Tuning an antibody against a Streptomyces Kre9/Knh1-like protein

The target is a Streptomyces protein with a yeast cell wall synthesis Kre9/Knh1-like N-terminal domain, and this sequence may be just one domain of it: MQLGADSLLVQAPAEGEVWEAGKDHLVRWLLTGPVDPVDIHLVQREGASTVTRAVLAGGLPPHETSVRVSIPADTPAGEYLLLVTSQGLLDAYSRPFSITAA

The starting binder is an antibody Fv: VH: QVQLVQSGAEVKKPGASVKVSCKASGYTSTNFDINWMRQAPGQGLEWMGWISFKDGSTTYADKFQGRVTFTLDTSISTAYMELSRLRSDDTAVYYCARMPRRSEQIVYAFKIWGQGTLVTVSS VL: DVVMTQSPLSLPVTLGQPASISCRSSQSLLGDQGLAELHWYLQKPGQSPQLLIYLVSIRYSGVPDRFSGSGSGTDFTLKISRVEAEDVGVYYCMQTLTDLVTFGQGTKLEIK

Modelled complex:
């Protein structure tokens, strides 16, 4: 069976978007092709790598393209990325965005 | 579940050619590259190059340039690696692995590998 | 070509003890987002390689949390906090920064 091109693109948060700790925010993505359940990780750059700071969503049905996630209230202000994973096939990072203190 | 299933073991004489197939099965698209690696007995992994399922473009490692050809049959979701003018030191297990097609946000890694195809070159 | 150098090449470890494997690249592996394109694979005896850790520190699905990765743009480390019998095999680092993918030489982990 052949579908269109496999792709995973994180659309929200957009680059430079500002989120607030302790509040709900929209994550939106485009995902085409074969998929496993989707997980969403809040990650922060440390040098040349990233560290997971929180798991925002897990096991999302593969056909969903958006979700509201709760940012932990104790999340330090700073620059972050999301890592959206489809465990057997695709991963994508969001562009960098900011979280402000609750 | 997406899998990469390779053709069976081959025994060849020096100077011959071998063509190994790698079929993507399960739920499949064209937005990925198939990479080829080999591993001689007791040795490490060696990258040979890749072919894009989307447009058929290829890159070959310098060591294999002129001896290896990658092709596709997109109607059956199958990639092929043909290595010509075989020598005894081409005896190895040959692997295919899937990589997502290049994109700004996509993470590059070989998540899905074929089971390997032993090619033995002996007189 | 980017040269990937692993050490040690042979690593005998007592069950339950930690293990550490080093990988160094001949050039920076920092990609477009400032993240190093360095990955770790395990090849268990008789099997295809399997992804353990990608982008230096991200554990692949199903990989136990006793595995961790860290590093800079040129120096990288894979750690196993407590070695189990199933961890036996050859560990490879691999870079995908350039179009010419390269692997380290491999580190054979054995239970002594």
């Amino acid at each position: 069976m052949q579908l269109g091109a496999d792709s995973l693109l994180v659309q929200a948060p957009a680059e430079g978007e500002v989120w607030e700790a302790g509040k709900d925010h929209l994550v939106r993505w485009l995902l085409t092709g074969p998929v496993d359940p989707v997980d969403i990780h809040l990650v922060q750059r440390e040098g040349a790598s990233t560290v997971t700071r929180a798991v925002l969503a897990g096991g999302l049905p593969p056909h969903e393209t958006s979700v509201r996630v709760s940012i932990p209230a104790d999340t330090p202000a700073g620059e972050y990325l999301l890592l959206v994973t489809s465990q057997g096939l695709l991963d994508a990072y969001s562009r960098p965005f900011s979280i402000t203190a609750a | 579940q997406v899998q990469l299933v390779q053709s069976g073991a081959e025994v060849k004489k020096p100077g011959a050619s071998v063509k190994v197939s790698c079929k993507a099965s399960g739920y499949t698209s064209t937005n990925f590259d198939i990479n080829w690696m080999r591993q001689a007995p007791g040795q490490g992994l060696e990258w040979m190059g890749w072919i894009s399922f989307k447009d058929g473009s290829t890159t070959y490692a310098d060591k294999f340039q002129g001896r290896v050809t990658f092709t596709l049959d997109t109607s059956i979701s199958t990639a092929y690696m043909e290595l010509s003018r075989l020598r005894s030191d081409d005896t190895a297990v040959y692997y295919c692995a899937r990589m997502p097609r290049r994109s700004e946000q996509i993470v590059y890694a070989f998540k899905i590998w074929g089971q390997g195809t032993l090619v033995t070159v002996s007189s | 070509d980017v040269v990937m150098t692993q050490s040690p090449l042979s690593l005998p470890v007592t069950l339950g003890q930690p293990a550490s494997i080093s990988c160094r690249s001949s050039q920076s592996l920092l990609g477009d987002q400032g993240l190093a394109e360095l990955h770790w694979y395990l090849q268990k005896p008789g099997q295809s390689p399997q992804l353990l850790i990608y982008l230096v520190s991200i554990r692949y699905s199903g990989v136990p949390d006793r595995f961790s990765g860290s590093g800079s743009g040129t120096d990288f480390t894979l750690k196993i906090s407590r070695v189990e019998a199933e961890d036996v095999g050859v560990y490879y680092c691999m870079q995908t920064l350039t179009d010419l993918v390269t692997f380290g030489q491999g580190t054979k982990l054995e239970i002594k």

The site spans strands and loops. The heavy chain meets the target around Asp6, Leu8, Leu89 and Leu90, and its third binding loop, CDR-H3, makes backbone hydrogen bonds to target Asp91 and Tyr93. The light chain covers target Arg45 through Thr50 and also reaches Asp91 and Tyr93.

Antibody residues are marked heavy-chain or light-chain and numbered sequentially along each chain. Each candidate is built from, and compared with, the working design, the best so far. All structures and changes in binding here are predictions, not measurements.

Problem: Heavy-chain Phe53, in CDR-H2, has no lasting contact with the target. What does Phe53 to Pro do?

Solution: The swap is predicted to be neutral and is not kept. Proline only grazes target Leu3, so neither side chain seems to contribute much.

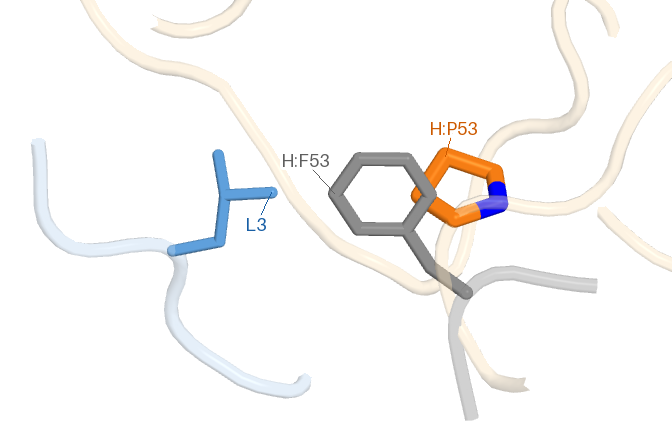
Heavy-chain Phe53 to Pro, with the old side chain in gray, the new one in orange and target Leu3 in blue. Throughout, dashed lines are the polar contacts of just the one model drawn; only those that persist from model to model count as bonds in the text.

Problem: Heavy-chain Ile106, in CDR-H3, rests on target Leu8. In CDR-L2, light-chain Val56 sits against target Ser49, and light-chain Tyr60 brushes target Gly88. How do Ile106 to Leu, Val56 to Trp and Tyr60 to Ala fare together?

Solution: The candidate ranks far worse and is dropped. The model cannot place it reliably. The bulky tryptophan may crowd the interface, but any of the swaps could be responsible.

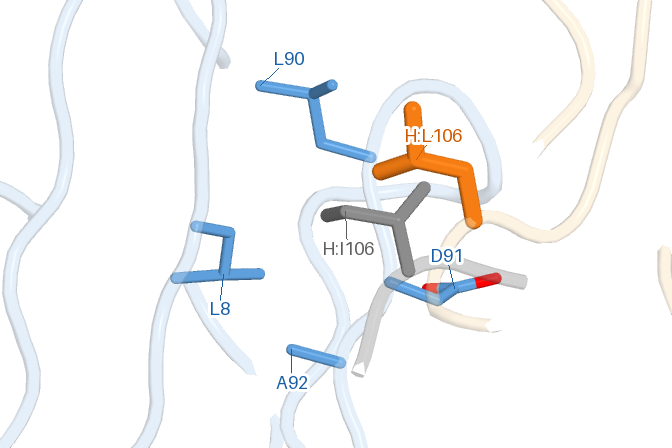
Heavy-chain Ile106 to Leu, with target Leu8, Leu90, Asp91 and Ala92.

Problem: Light-chain Leu35, in CDR-L1, nestles among target Arg45, Ser49, Thr50 and Tyr93. What if Leu35 to Val joins heavy-chain Ile106 to Gly and light-chain Val56 to Ala, which shrink the residues touching target Leu8 and Ser49?

Solution: The predicted loss is large, and the swaps are discarded. No trustworthy pose emerges. Trimming three hydrophobic side chains at once plausibly removes too much packing, and glycine may loosen CDR-H3.

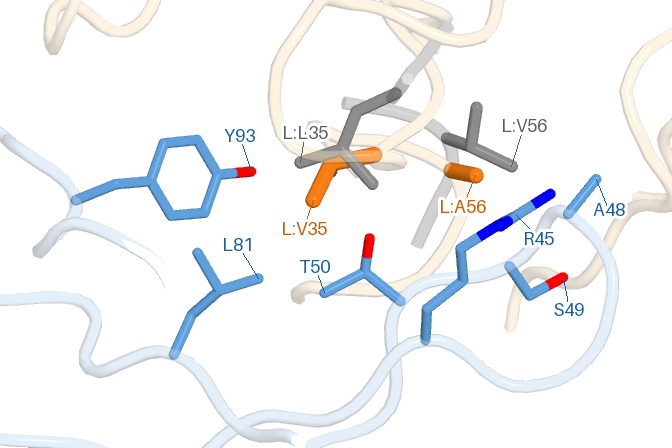
Light-chain Leu35 to Val and Val56 to Ala, with target Arg45, Ser49, Thr50 and Tyr93.

Problem: Heavy-chain Ser29, in CDR-H1, hydrogen-bonds to the side chain and backbone of target Asp6. What comes of Ser29 to Arg?

Solution: Computed binding holds about level, so serine stays. Arginine forms no salt bridge with the aspartate, and its backbone bonds to target Gly4 instead. Elsewhere, heavy-chain Glu104 gains a salt bridge to target Arg95, so gains and losses may cancel.

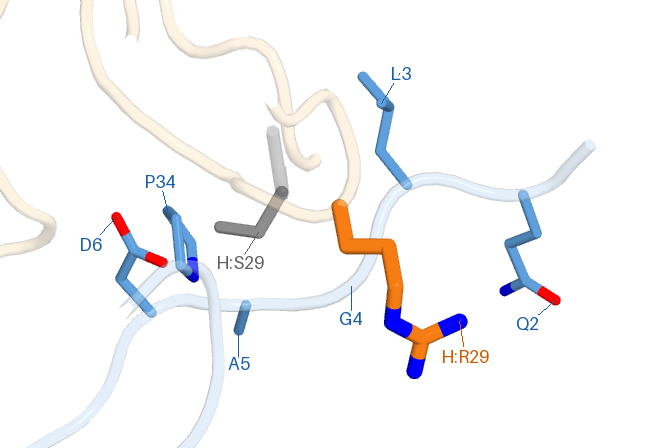
Heavy-chain Ser29 to Arg, with target Gly4, Ala5 and Asp6.

Problem: Heavy-chain Pro100, in CDR-H3, lies against target Leu90. Light-chain Gln33 (CDR-L1) and Ile58 (CDR-L2) skim target Tyr93 and its surroundings. What follows from Pro100 to Ile, Gln33 to Tyr and Ile58 to Gln?

Solution: By the model, this candidate is far less likely to bind, and it is set aside. Its pose is too uncertain to read. Losing proline's rigidity could reshape CDR-H3, though that swap is not isolated.

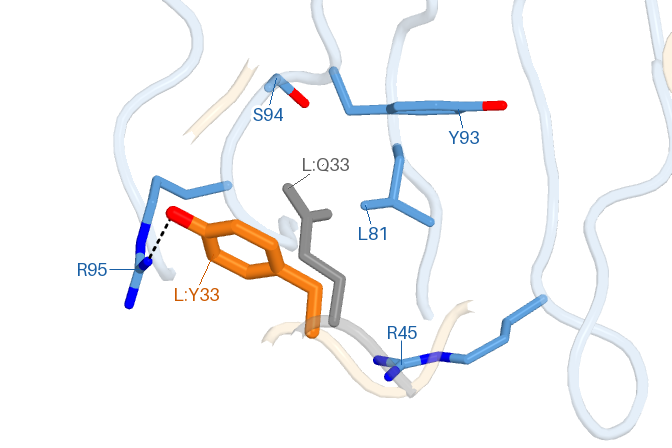
Light-chain Gln33 to Tyr, with target Arg45, Tyr93 and Arg95.

Problem: What does light-chain Leu35 to Val do alone, where leucine touches target Arg45, Ser49, Thr50 and Tyr93?

Solution: It ranks about the same, and leucine remains. The shorter valine stays snug only against target Ser49, which apparently suffices. The earlier loss involving this swap therefore probably depended on its companions.

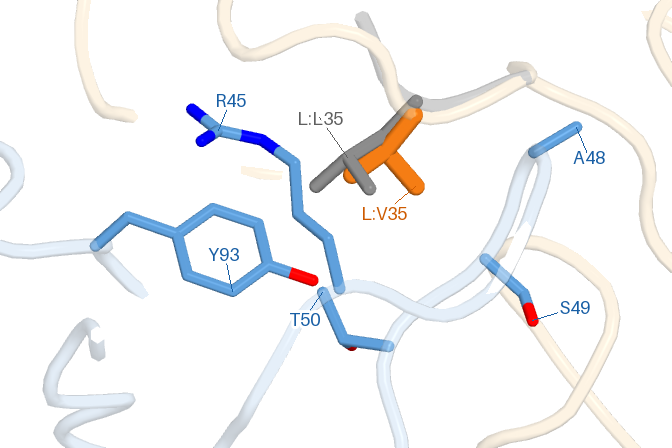
Light-chain Leu35 to Val, with target Arg45, Ser49, Thr50 and Tyr93.

Problem: Among those same target neighbors, how does light-chain Leu35 to His fare?

Solution: Computed binding goes down sharply, and the swap is rejected. The model settles on no dependable pose. Since valine is tolerated, this spot seems to prefer an aliphatic side chain to a polar ring.

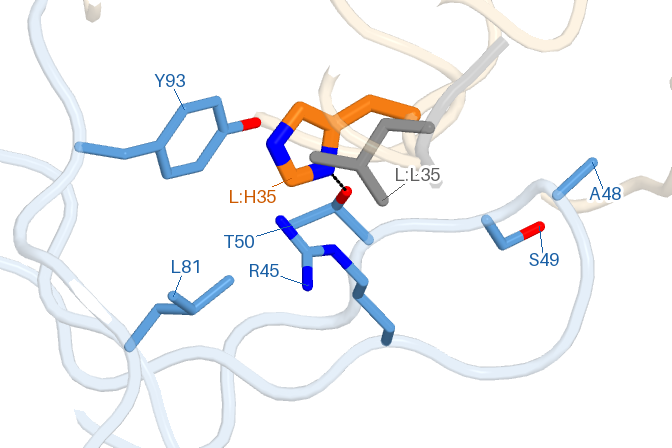
Light-chain Leu35 to His, with target Arg45, Ser49, Thr50, Leu81 and Tyr93.

Problem: Light-chain Ala36, in CDR-L1, shares a backbone hydrogen bond with target Ala48. What is the effect of Ala36 to Trp?

Solution: It is predicted to be deleterious, so alanine stays. The new contacts cannot be assigned, but backbones must come close to bond, and tryptophan may be too large to allow that.

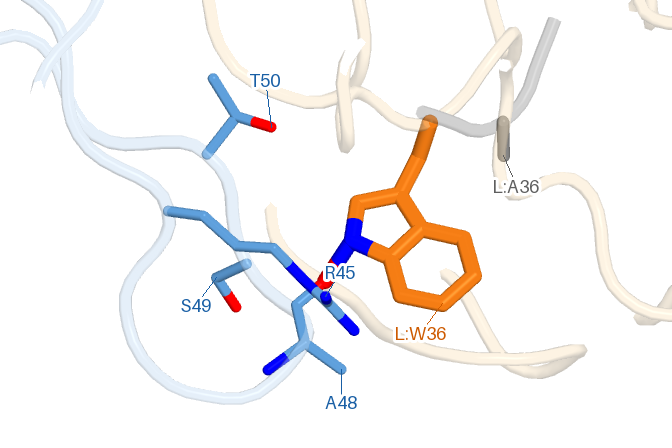
Light-chain Ala36 to Trp, with target Arg45, Ala48, Ser49 and Thr50.

Problem: Light-chain Leu55, in CDR-L2, leans on target Tyr93. What happens with Leu55 to Ile?

Solution: This is a predicted gain, and it enters the working design. Isoleucine sits against target Ser49 and bonds to it through its own backbone, while light-chain Val56 gains contact with target Ala48. Hydrogen bonds to target Val10 and Thr50 disappear. Branching closer to the backbone may seat the loop better around target Ser49.

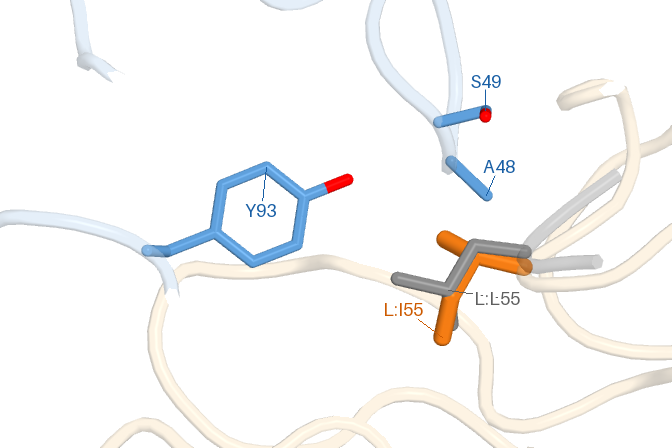
Light-chain Leu55 to Ile, with target Ala48, Ser49 and Tyr93.

Problem: Heavy-chain Gln105, in CDR-H3, touches target Leu9 and Tyr93 and bonds to the latter's backbone. Heavy-chain Ser103 (CDR-H3) and light-chain Glu37 (CDR-L1) make no persistent contact. What about Ser103 to Glu, Gln105 to Gly and Glu37 to Tyr?

Solution: The ranking hardly moves, and none is adopted. The new glutamate brushes target Asp6 and Ser7, and the new tyrosine finds no partner. Glycine keeps the backbone-to-backbone bond with target Tyr93, which may matter more than the side chain, although added contacts from heavy-chain Tyr27 could be compensating.

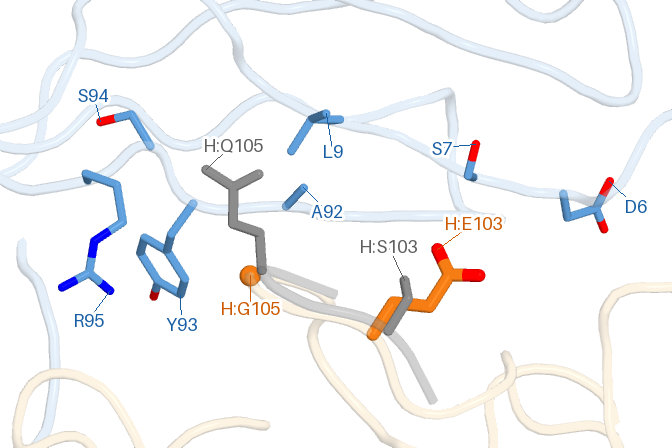
Heavy-chain Gln105 to Gly and Ser103 to Glu, with target Asp6, Ser7, Leu9 and Tyr93.

Problem: Light-chain Gly34, in CDR-L1, now only skims target Arg45, Gly47 and Ala48. What does Gly34 to Leu bring?

Solution: Predicted binding is essentially unchanged, so glycine stays. Leucine makes the same faint contacts, suggesting that its extra bulk finds nothing to fill.

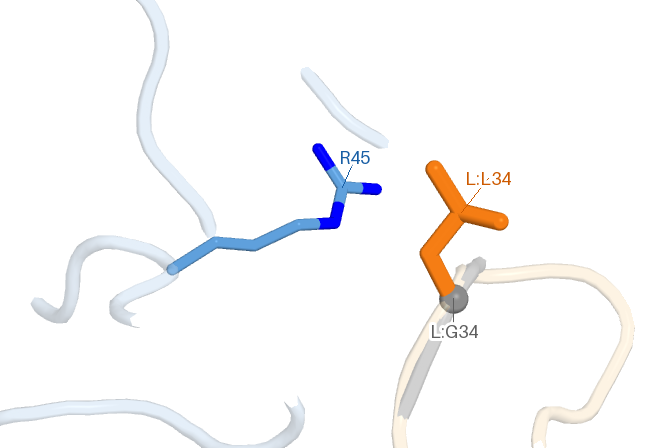
Light-chain Gly34 to Leu, with target Arg45.

Problem: Heavy-chain Phe53 in CDR-H2, and Ser103 and Ala109 in CDR-H3, all lack stable target contacts. How do Phe53 to Pro, Ser103 to Glu and Ala109 to Val combine?

Solution: The candidate ranks better, and all three carry forward. Only the glutamate reaches the target, lightly, at Ser7. Heavy-chain Phe32 now settles on target Leu89 and Leu90, while heavy-chain Val2 leaves Leu89 and heavy-chain Arg98 loses a salt bridge to target Asp6. The benefit may come indirectly from reshaped loops, and no single swap can claim it.

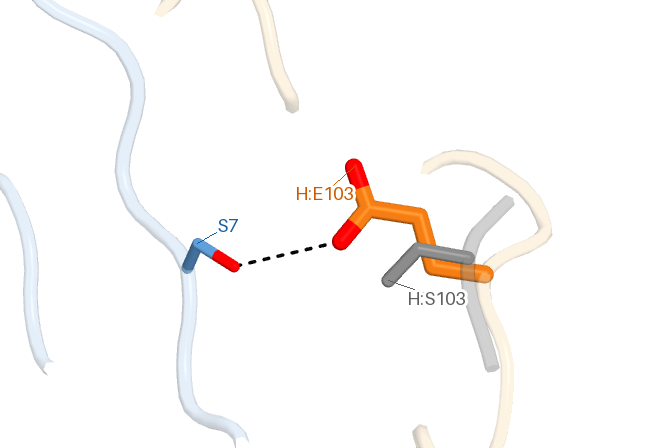
Heavy-chain Ser103 to Glu, with target Ser7.

Problem: Light-chain Tyr54, a framework residue, lies against target Asp91 and hydrogen-bonds to it. Where does Tyr54 to Ile lead?

Solution: It brings a predicted loss, and tyrosine is retained. Isoleucine meets target Leu83 but has no hydroxyl to offer the aspartate, a likely cause. Heavy-chain Ile106 also loses its packing with target Leu8, light-chain Leu35 its packing with target Ser49, and light-chain Ala36 its bond to target Ala48.

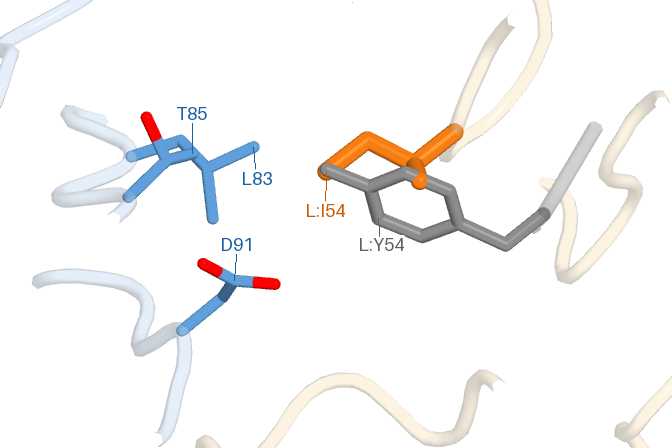
Light-chain Tyr54 to Ile, with target Leu83, Thr85 and Asp91.

Problem: Light-chain Ser57, in CDR-L2, now hydrogen-bonds to target Ser49. What results from Ser57 to Gly?

Solution: The swap is predicted to be neutral and is left out. Glycine grazes target Thr52, and fresh light-chain packing against target Leu81, Leu83 and Tyr93 may offset the missing bond. The contacts lost elsewhere match those of the previous candidate, which points further to Asp91 as the reason for that loss.

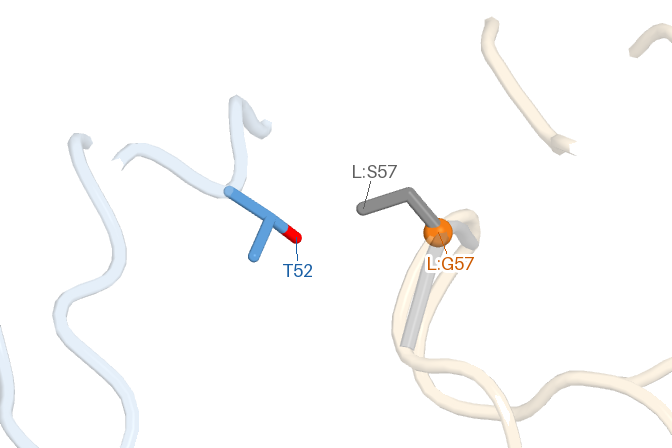
Light-chain Ser57 to Gly, with target Thr52 and the old binder overlaid on the new pose.

Problem: Light-chain Ser61, in CDR-L2, now makes only glancing contact with target Gln87. How does Ser61 to Ile compare?

Solution: It ranks about level and is not taken up. Isoleucine fits more closely against the glutamine, but covering a polar side chain with a greasy one probably earns little.

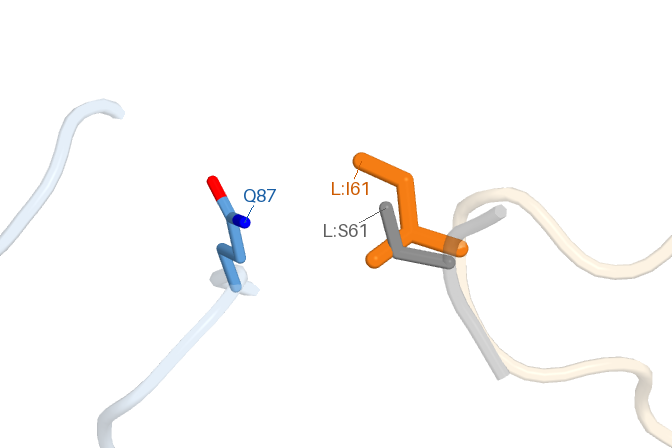
Light-chain Ser61 to Ile, with target Gln87.

Problem: Heavy-chain Pro100 touches target Leu90, light-chain Leu35 touches target Ser49, Thr50 and Tyr93, and light-chain Ser57 bonds to target Ser49. What do Pro100 to Ser, Leu35 to Val and Ser57 to Thr do together?

Solution: Computed binding goes down steeply, and the working design stands. There is no reliable structure to inspect. Suspicion falls on the proline swap, since the other two positions tolerated single swaps, but threonine or the combination could also be at fault.

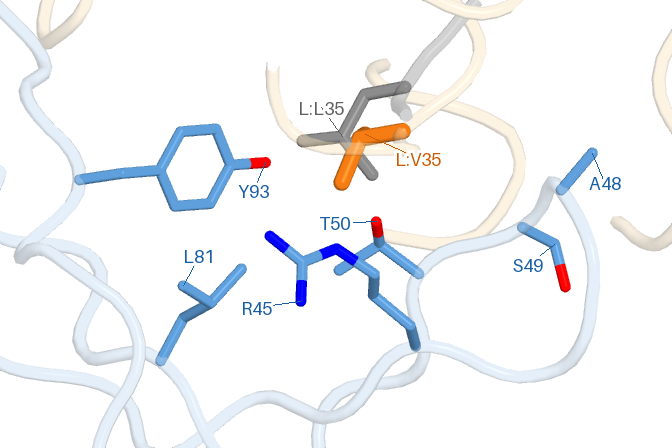
Light-chain Leu35 to Val, with target Ser49, Thr50 and Tyr93.

Problem: Light-chain Gln33, in CDR-L1, now rests on target Arg95 and hydrogen-bonds to it and to the backbone of target Ser94. What does Gln33 to Met do?

Solution: It is predicted to be beneficial and joins the working design. Methionine lies against target Tyr93, and its backbone bonds to target Arg45. Light-chain Ile55 also closes on Tyr93, while heavy-chain Ile106 leaves target Leu8. Burying the aromatic ring under a flexible, nonpolar side chain may be worth more than hydrogen bonds that compete with water.

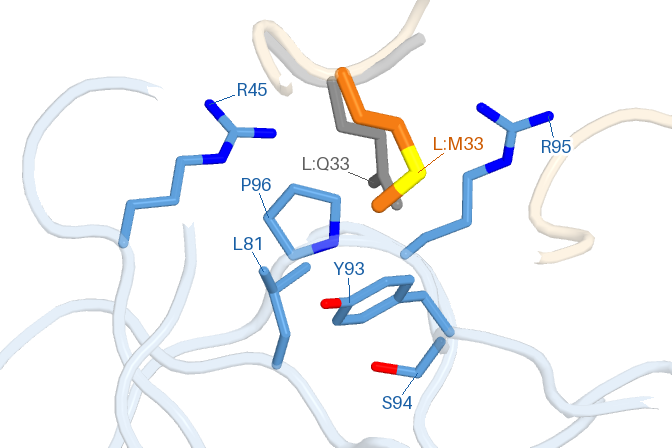
Light-chain Gln33 to Met, with target Arg45, Tyr93, Ser94 and Arg95.

The best design carries heavy-chain Phe53 to Pro, Ser103 to Glu and Ala109 to Val, plus light-chain Gln33 to Met and Leu55 to Ile. It ranks far better than the start, and its interface is predicted with confidence.

Its sequence is: VH: QVQLVQSGAEVKKPGASVKVSCKASGYTSTNFDINWMRQAPGQGLEWMGWISPKDGSTTYADKFQGRVTFTLDTSISTAYMELSRLRSDDTAVYYCARMPRREEQIVYVFKIWGQGTLVTVSS VL: DVVMTQSPLSLPVTLGQPASISCRSSQSLLGDMGLAELHWYLQKPGQSPQLLIYIVSIRYSGVPDRFSGSGSGTDFTLKISRVEAEDVGVYYCMQTLTDLVTFGQGTKLEIK

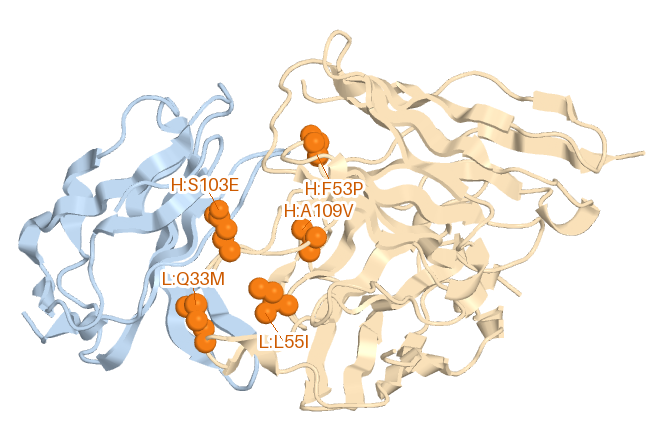
The whole final complex, with the target in pale blue, the binder in pale orange and the side chains that differ from the start as orange spheres.

The predictions favor a binder that pairs its CDR-H3 backbone with target Asp91 and Tyr93, through heavy-chain positions 105 and 107, and surrounds Tyr93 with nonpolar side chains: heavy-chain Val107 and light-chain Met33, Leu35 and Ile55. Heavy-chain Phe32 and Pro100 cover the target's Leu89 and Leu90 patch, while light-chain Ala36 and Ile55 hold target Ala48 and Ser49 through their backbones.

The target's charges call for polar partners. Heavy-chain Lys111 pairs with target Asp91, heavy-chain Glu104 with target Arg95, and heavy-chain Ser29 and Asn31 with target Asp6. The predictions disfavor histidine at light-chain 35, tryptophan at light-chain 36 and isoleucine in place of light-chain Tyr54. They also suggest caution at heavy-chain Pro100 and Ile106 and light-chain Val56, though that evidence comes only from combined swaps.